Changing an antibody Fv against a chemoreceptor zinc-binding domain-containing protein

Target, a chemoreceptor zinc-binding domain-containing protein from Candidatus Competibacteraceae (possibly one domain of it): MPQLINQFINAHLQWISKLTASIYGGQIPDRDTASVDNVCALGKWIHGEGNQLHGNVKGFAELREKHRQFHLAVGQVIDLVNANKVDEAKVEMASGKFRQISGEVVNLLSRLRNSIKGVDMAQ

Starting Fv, with heavy (HC) and light (LC) chains each numbered sequentially: VH: EVKLVESGGGLVKPGGSLKLSCAASGFTISNYWMSWVRQTPEKRLEWVATILRNGGNTYSLDSVKGRFTFFRDNARNTLYLQMSSLRSEDTAMYFCSRLLEFGGADYWGQGTLVTVSS VL: DVLMTQTPLSLPVGLGDQASISCRSSQSLLFVGIFNFLEWYLQKPGQSPKLLIYKASNRDSGVPDRFSGSGSGTDFTLKISRVEAEDLGVYYCFQSEFTPKTFGGGTKLEIK

Computed backbone of the complex, before any changes:
Amino acid sequence: MPQLINQFINAHLQWISKLTASIYGGQIPDRDTASVDNVCALGKWIHGEGNQLHGNVKGFAELREKHRQFHLAVGQVIDLVNANKVDEAKVEMASGKFRQISGEVVNLLSRLRNSIKGVDMAQ
Amino acid sequence: EVKLVESGGGLVKPGGSLKLSCAASGFTISNYWMSWVRQTPEKRLEWVATILRNGGNTYSLDSVKGRFTFFRDNARNTLYLQMSSLRSEDTAMYFCSRLLEFGGADYWGQGTLVTVSS
Amino acid sequence: DVLMTQTPLSLPVGLGDQASISCRSSQSLLFVGIFNFLEWYLQKPGQSPKLLIYKASNRDSGVPDRFSGSGSGTDFTLKISRVEAEDLGVYYCFQSEFTPKTFGGGTKLEIK
Repeated sequence: MPQLINQFINAHLQWISKLTASIYGGQIPDRDTASVDNVCALGKWIHGEGNQLHGNVKGFAELREKHRQFHLAVGQVIDLVNANKVDEAKVEMASGKFRQISGEVVNLLSRLRNSIKGVDMAQ
Repeated sequence: EVKLVESGGGLVKPGGSLKLSCAASGFTISNYWMSWVRQTPEKRLEWVATILRNGGNTYSLDSVKGRFTFFRDNARNTLYLQMSSLRSEDTAMYFCSRLLEFGGADYWGQGTLVTVSS
Repeated sequence: DVLMTQTPLSLPVGLGDQASISCRSSQSLLFVGIFNFLEWYLQKPGQSPKLLIYKASNRDSGVPDRFSGSGSGTDFTLKISRVEAEDLGVYYCFQSEFTPKTFGGGTKLEIK
């Protein structure tokens, strides 16, 4: 379980890298796929096995909501990049709503990892 | 082979105009951000502009806004720089470059010299 | 504008020596706590600049591993572990985080 949550944190940070690349001339992620919360590994876990095993753990419902909000914010950054509003996308990622939500998701994942003390349910 | 070739430089009087070209081969310019960088006679490098993929937005030095126009001709795979109201401080070797993701300029042309002198 | 300060302005070295070039920016180049938008370029005599390092520490394809970049935020270093004759030229740091994007003043590497 702690290793699985670490994998979710790493995947979350990869979204930051993908969005940063798109802001600096790289590939732009598909808006429709990136903006939904049920396609990525964390989203599948939250809506399936994670909910079954840990749905009553303190903060799980908040994690689900913040993860949903994160993917909406990802979509909003992609919209700015597609509109050639690169400076606005930079501000959003550095200090805007995206930055705030991203930090909250990582914090909630870290708390969940600590609450599941030493049990590796996702091996 | 990726290649960039600038042309159109020359000697021009202050207040004059000049159009630079950057012909690309080995890649499609519409897929990349592109940049203009100039080097002064004192060998100082100065970023001039970044031209985004869709051709609509250009980020440039404030000192060239209103005087320099940047555009693409995707059919000719060529980047253009139209200069007007040229000043002596615009004297430089002008390079175009291709930008990678995360901003690195991985290919540069050999440059074209612009001299603004009375 | 972000001021990029390189030191030294001129660096004479013997072949095989280590060389170290410093670049300091007037503002942090660290984006979202992860990416430093700092690049290093080499311009050999009579040539256009060539990319050596991007994101402060990533070598471009084909750049020898004797070149290494380090640092974060405002302080950055380019090291050449064993200087070779083909390393002669002027080294420029470049920040791509802020508009206008800005170069350092250059460091001329000279063989003694």

All structures and outcomes here are computed, and only experiments could confirm them.

1. What does LC p.Phe37Ile, in CDR-L1, do to the starting design? Predicted binding is stronger, and this mutant becomes the running best. Phenylalanine lay against target Thr20 and Tyr24, whereas isoleucine keeps only Tyr24. Neighboring contacts shift, and HC Gly103 gains a backbone hydrogen bond with target Tyr24, so the smaller, branched side chain may let the loops settle differently.

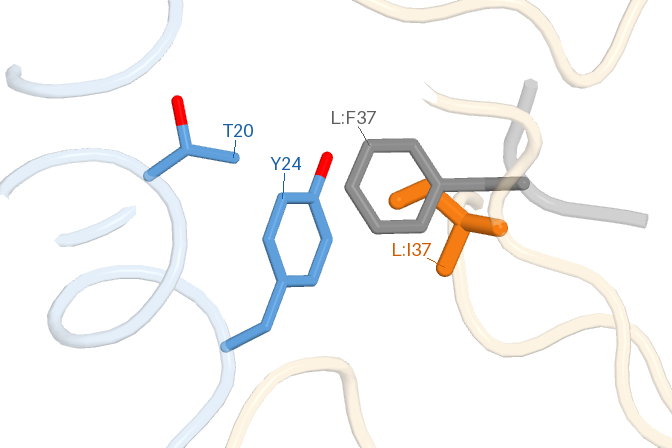
LC p.Phe37Ile, with the old side chain gray, the new one orange, and target Thr20 and Tyr24 blue. In every panel, a dashed line is a polar contact in that particular model; only those that persist from model to model count as bonds in the text.

2. How does HC p.Tyr59Phe + HC p.Phe102Val fare? It ranks lower than the running best. In CDR-H3, Phe102 covered target Thr20 and Ala21 and made a backbone hydrogen bond with Tyr24; valine only grazes Ala21 and Gly26. CDR-H2 position 59 keeps just one of its faint contacts, with target Asp87. Lost packing is a plausible cause, though the changes are not separated.

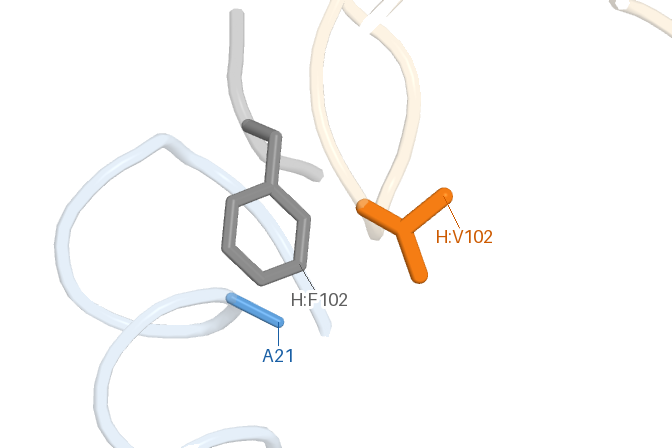
HC p.Phe102Val near target Ala21, with the old binder laid onto the new pose.

3. What follows from HC p.Phe102Leu alone? Predicted affinity falls. The mutant cannot be placed reliably on the target, so its contacts are unknown. Leucine is hydrophobic too, but may be a poor substitute for a flat ring against target Thr20 and Ala21.

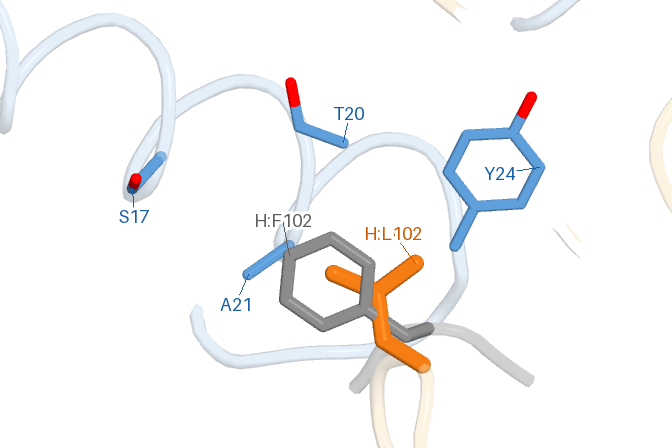
HC p.Phe102Leu with target Ser17, Thr20, Ala21 and Tyr24.

4. Where does HC p.Leu52Ser + LC p.Val32Thr rank? It ranks lower. In CDR-H2, serine loses leucine's contact with target Asn84, while in CDR-L1, threonine keeps target Met93 but loses Ala94. HC Trp33 also stops packing against target Tyr24. Both changes make a nonpolar contact residue polar, and either could be responsible.

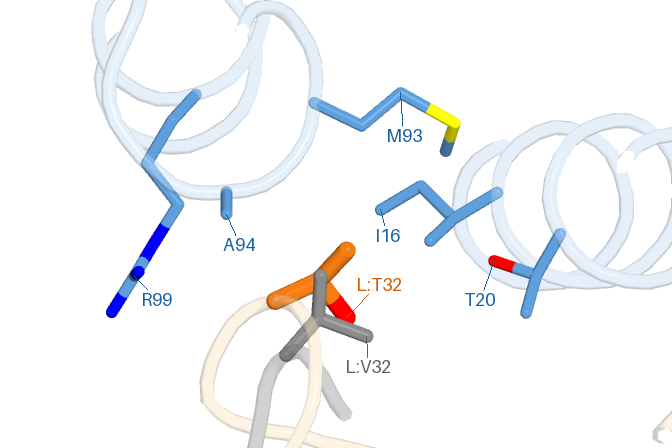
LC p.Val32Thr with target Ile16, Thr20, Met93, Ala94 and Arg99.

5. What is the effect of HC p.Asn54Ser, in CDR-H2? Predicted binding is about the same, and the running best stands. Asparagine hydrogen-bonded to target Asn84, which the shorter serine only brushes, suggesting that this bond contributes little.

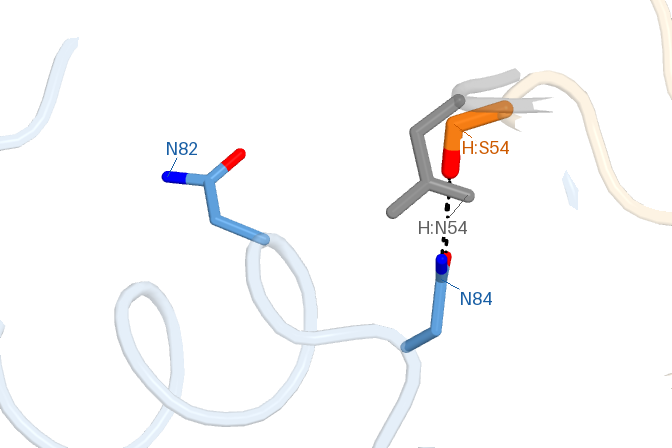
HC p.Asn54Ser beside target Asn82 and Asn84.

6. How does LC p.Phe98His, in CDR-L3, compare? It ranks about level and is not kept. Neither side chain has a lasting contact with the target. The backbone hydrogen bond between HC Phe102 and target Tyr24 disappears, apparently at little cost.

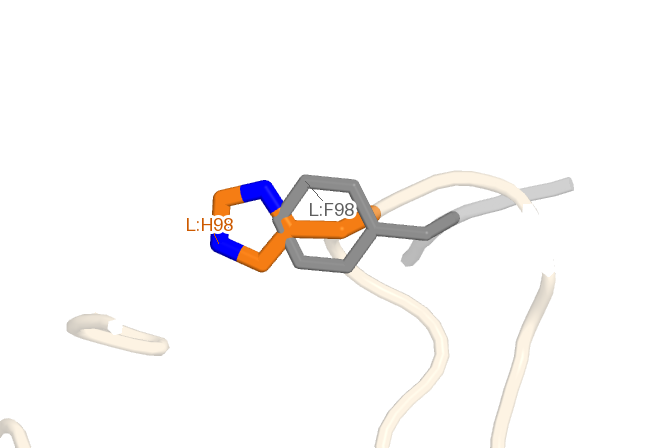
LC p.Phe98His, with no target residue close enough to draw.

7. What happens with HC p.Trp33Gly + LC p.Phe31Leu? Predicted binding is far weaker. Trp33, in CDR-H1, rested against target Ile23, Tyr24, Gly25 and Val86, and Phe31, in CDR-L1, against target Thr20, Tyr24, Lys90 and Met93. No dependable pose emerges for the mutant. Each ring bridged two helical stretches, so losing them probably removes much of the packing, in unknown shares.

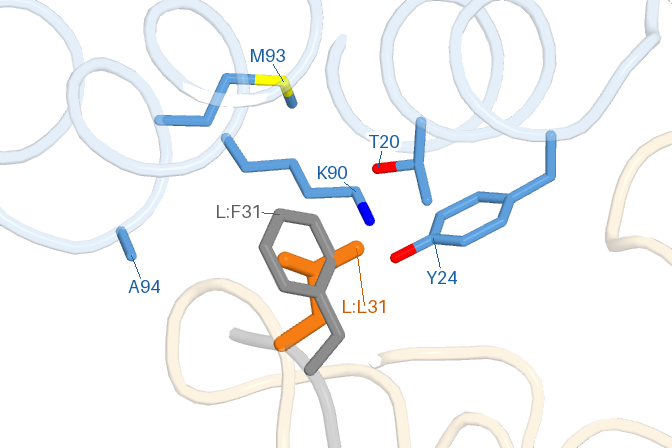
LC p.Phe31Leu with target Thr20, Tyr24, Lys90, Met93 and Ala94.

8. What does HC p.Trp33Glu + HC p.Phe102Leu give? It gives a far poorer predicted binder, whose placement is uncertain. The leucine change alone cost less, which suggests added harm at position 33. There a charged carboxylate replaces the broad ring that covered target Ile23, Tyr24 and Val86, a largely nonpolar patch.

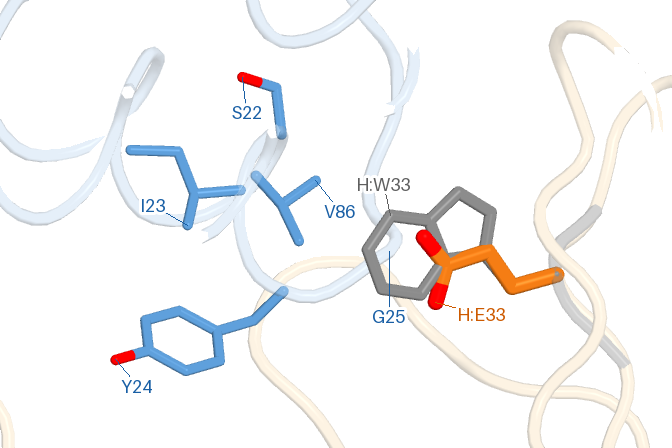
HC p.Trp33Glu laid onto the earlier design's pose, with target Ser22, Ile23, Tyr24, Gly25 and Val86.

9. How does HC p.Phe102Met turn out? It is computed to be unfavorable. Methionine keeps the contact with target Thr20 and the backbone bond, but lies against Tyr24 instead of Ala21. LC Lys101 also comes near target Lys90, a like charge. Taken with leucine and valine, this suggests that the site prefers a rigid ring.

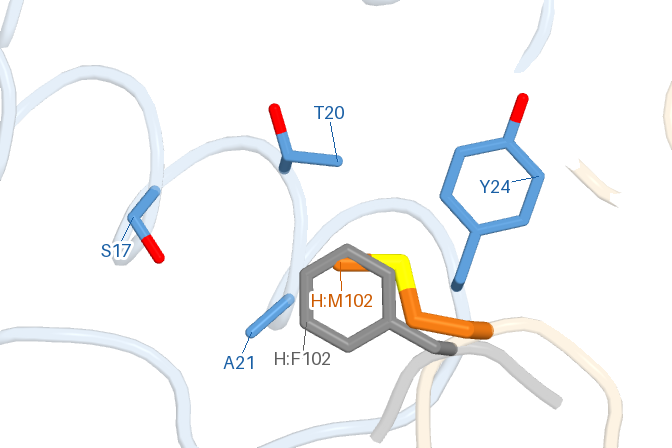
HC p.Phe102Met with target Ser17, Thr20, Ala21 and Tyr24.

10. What does LC p.Ile37Pro do? Predicted affinity falls. Proline still meets target Tyr24, but HC Glu101 loses target Ala21, and LC Val32 and Phe35 both change contacts. Its constrained backbone may reshape CDR-L1.

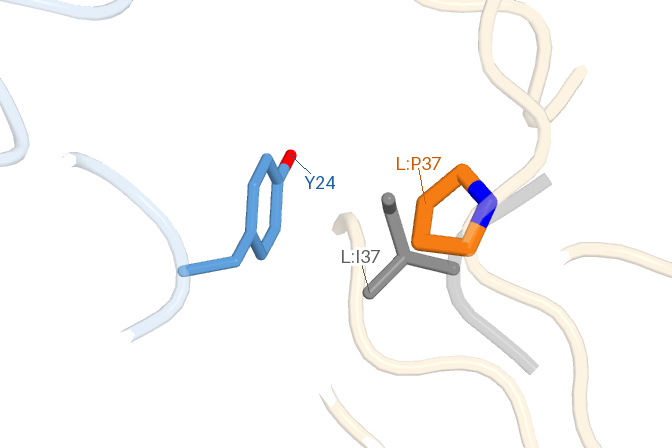
LC p.Ile37Pro beside target Tyr24.

11. Where does HC p.Asn54Gly + HC p.Glu101Asp rank? It ranks higher and becomes the running best. Glycine gives up the hydrogen bond to target Asn84, while HC Asn57 gains one. In CDR-H3, aspartate touches target Ala21 as glutamate did, and HC Phe102 loses its backbone bond with target Tyr24. Glycine's flexibility or the shorter acid may improve the fit, but neither is tested alone.

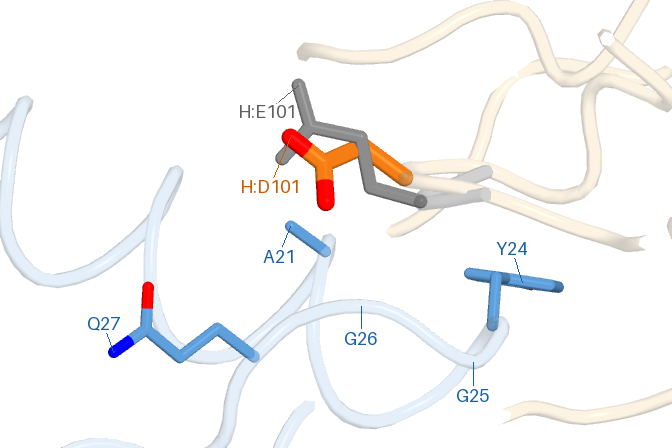
HC p.Glu101Asp with target Ala21, Tyr24, Gly25, Gly26 and Gln27.

12. What comes of HC p.Leu99Ile, in CDR-H3? Predicted affinity rises, and the change is carried forward. Leucine grazed target Gly25, and isoleucine grazes Tyr24 as well. Such faint contacts do not explain the gain.

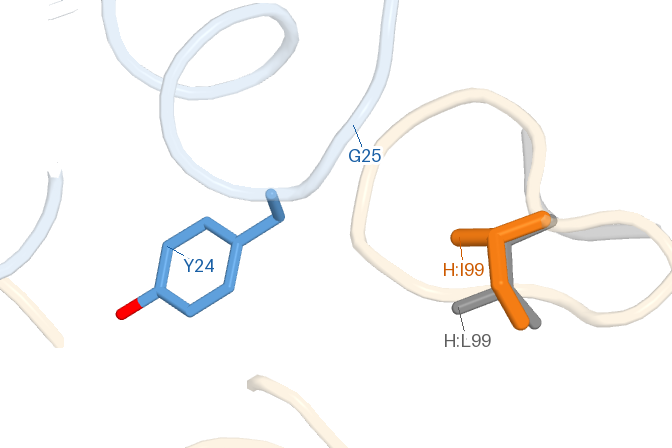
HC p.Leu99Ile near target Tyr24 and Gly25.

13. How does LC p.Val32Glu + LC p.Ile37Met fare? The mutant is a poorer predicted binder. Glutamate retains valine's contacts with target Met93 and Ala94, trading a backbone hydrogen bond to Arg99 for a bond to the backbone of Ala94. Methionine still meets target Tyr24. A charge beside nonpolar residues or lost branching at position 37 could be costly, but the contacts do not decide it.

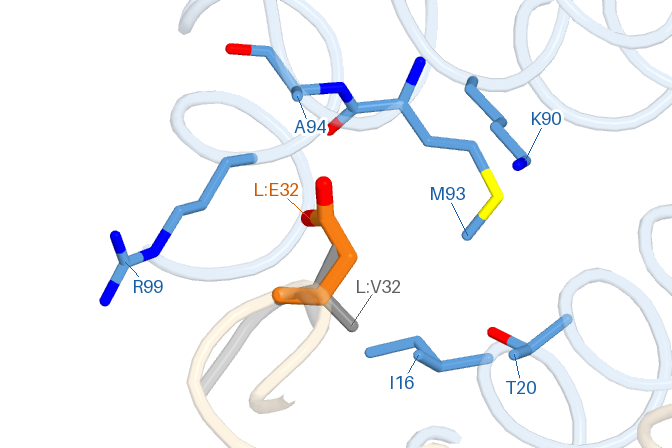
LC p.Val32Glu with target residues including Lys90, Met93, Ala94 and Arg99.

14. What is the effect of LC p.Phe35Thr, in CDR-L1? Predicted affinity is essentially unchanged, so phenylalanine stays. Its ring spanned target Ile16, Ser17 and Thr20, while threonine reaches only Thr20. The extra packing therefore seems dispensable.

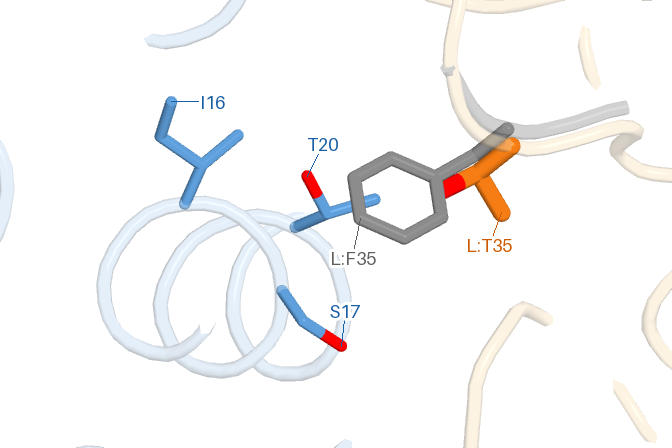
LC p.Phe35Thr with target Ile16, Ser17 and Thr20.

15. What happens with HC p.Ile29Phe + HC p.Leu100Ser? The pair is computed to be favorable and joins the running best. CDR-H1 position 29 has no persistent target contact with either residue, and CDR-H3 position 100 still skims target Tyr24, Gly25 and Gly26. However, HC Asp101 gains a hydrogen bond to the backbone of target Gln27, and the HC Phe102 backbone bonds with that of target Ala21. The benefit may be indirect, through loop shape, and could come from either change.

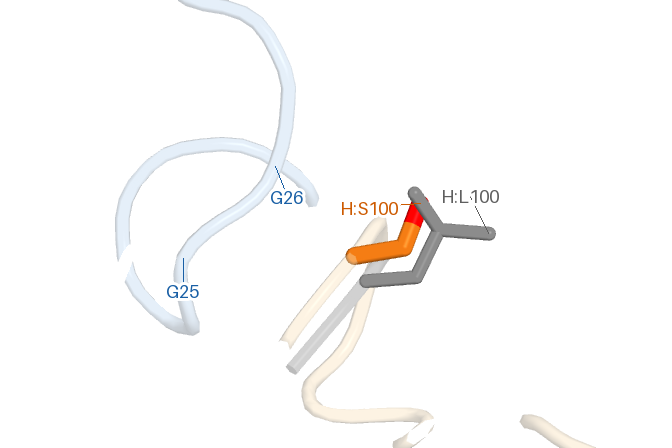
HC p.Leu100Ser near target Gly25 and Gly26.

16. How does HC p.Asn57Glu + LC p.Val32Ile compare? It ranks about the same and is not adopted. In CDR-H2, glutamate keeps contact with target Asn84 but lacks asparagine's hydrogen bond, and HC Tyr59 loses its bond to target Asp87. Isoleucine covers target Met93 and Ala94 as valine did. Either those bonds matter little or the changes offset each other.

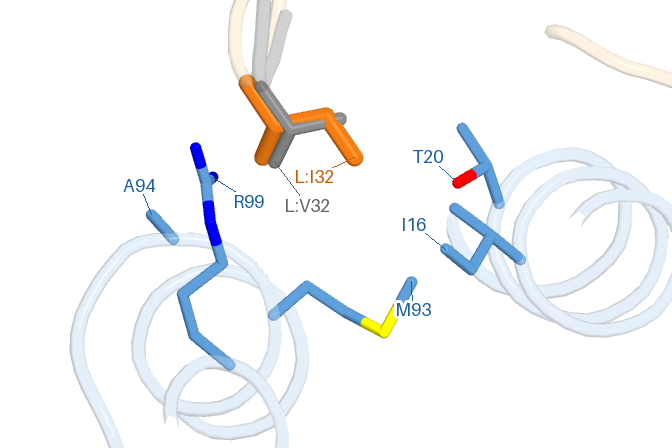
LC p.Val32Ile with target Ile16, Thr20, Met93, Ala94 and Arg99.

17. What does LC p.Lys101Arg, in CDR-L3, do? Predicted binding holds roughly steady, and lysine is retained. The positive charge is conserved, and neither side chain consistently reaches the target.

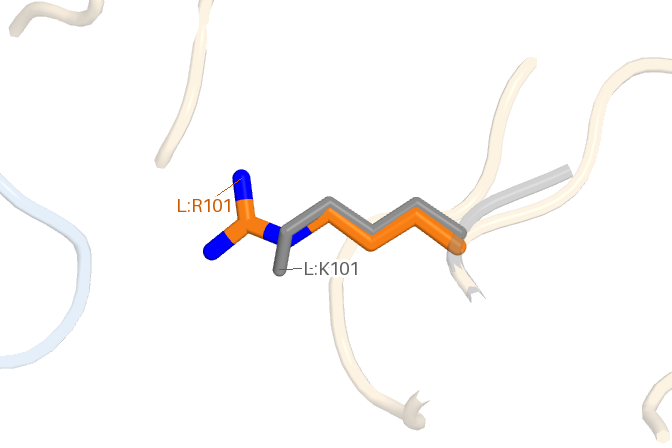
LC p.Lys101Arg, with no target residue near enough to draw.

The overall best is mutant 15, which ranks far higher than the start and has a moderately confident predicted interface. It carries HC p.Ile29Phe + HC p.Asn54Gly + HC p.Leu99Ile + HC p.Leu100Ser + HC p.Glu101Asp + LC p.Phe37Ile.

Its sequence: VH: EVKLVESGGGLVKPGGSLKLSCAASGFTFSNYWMSWVRQTPEKRLEWVATILRGGGNTYSLDSVKGRFTFFRDNARNTLYLQMSSLRSEDTAMYFCSRISDFGGADYWGQGTLVTVSS VL: DVLMTQTPLSLPVGLGDQASISCRSSQSLLFVGIFNILEWYLQKPGQSPKLLIYKASNRDSGVPDRFSGSGSGTDFTLKISRVEAEDLGVYYCFQSEFTPKTFGGGTKLEIK

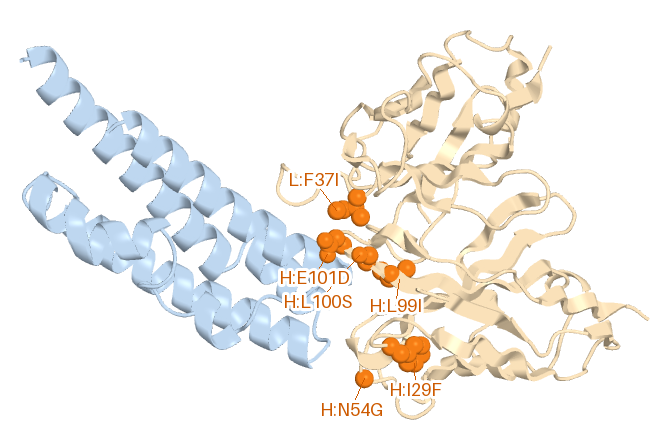
The final complex, with the target pale blue, the binder pale orange and side chains that differ from the start as orange spheres.

The predictions favor a binder that surrounds the target helix at Thr20, Ala21 and Tyr24 and reaches across to Val86 and Met93. Aromatic rings at HC 33, HC 102 and LC 31 appear to carry this interface, though only HC 102 is tested alone. Isoleucine is the preferred residue among those tried at LC 37, and a branched nonpolar side chain suits LC 32. HC Leu52 supplies packing against target Asn84.

Around this core, the modelled hydrogen bonds include LC Glu97 to target Tyr24, and HC Arg53 and Asp101 to the backbone of the target's Gly25 to Gln27 loop. The predictions also favor HC Ile99 and the HC pairs Gly54 with Asp101 and Phe29 with Ser100, so positions with little direct contact deserve attention. LC 35, 98 and 101 tolerate the changes tried. Avoid replacing the central rings with aliphatic or charged residues, and avoid proline at LC 37. On the weaker evidence of paired changes, also avoid polar side chains at LC 32 and HC 52.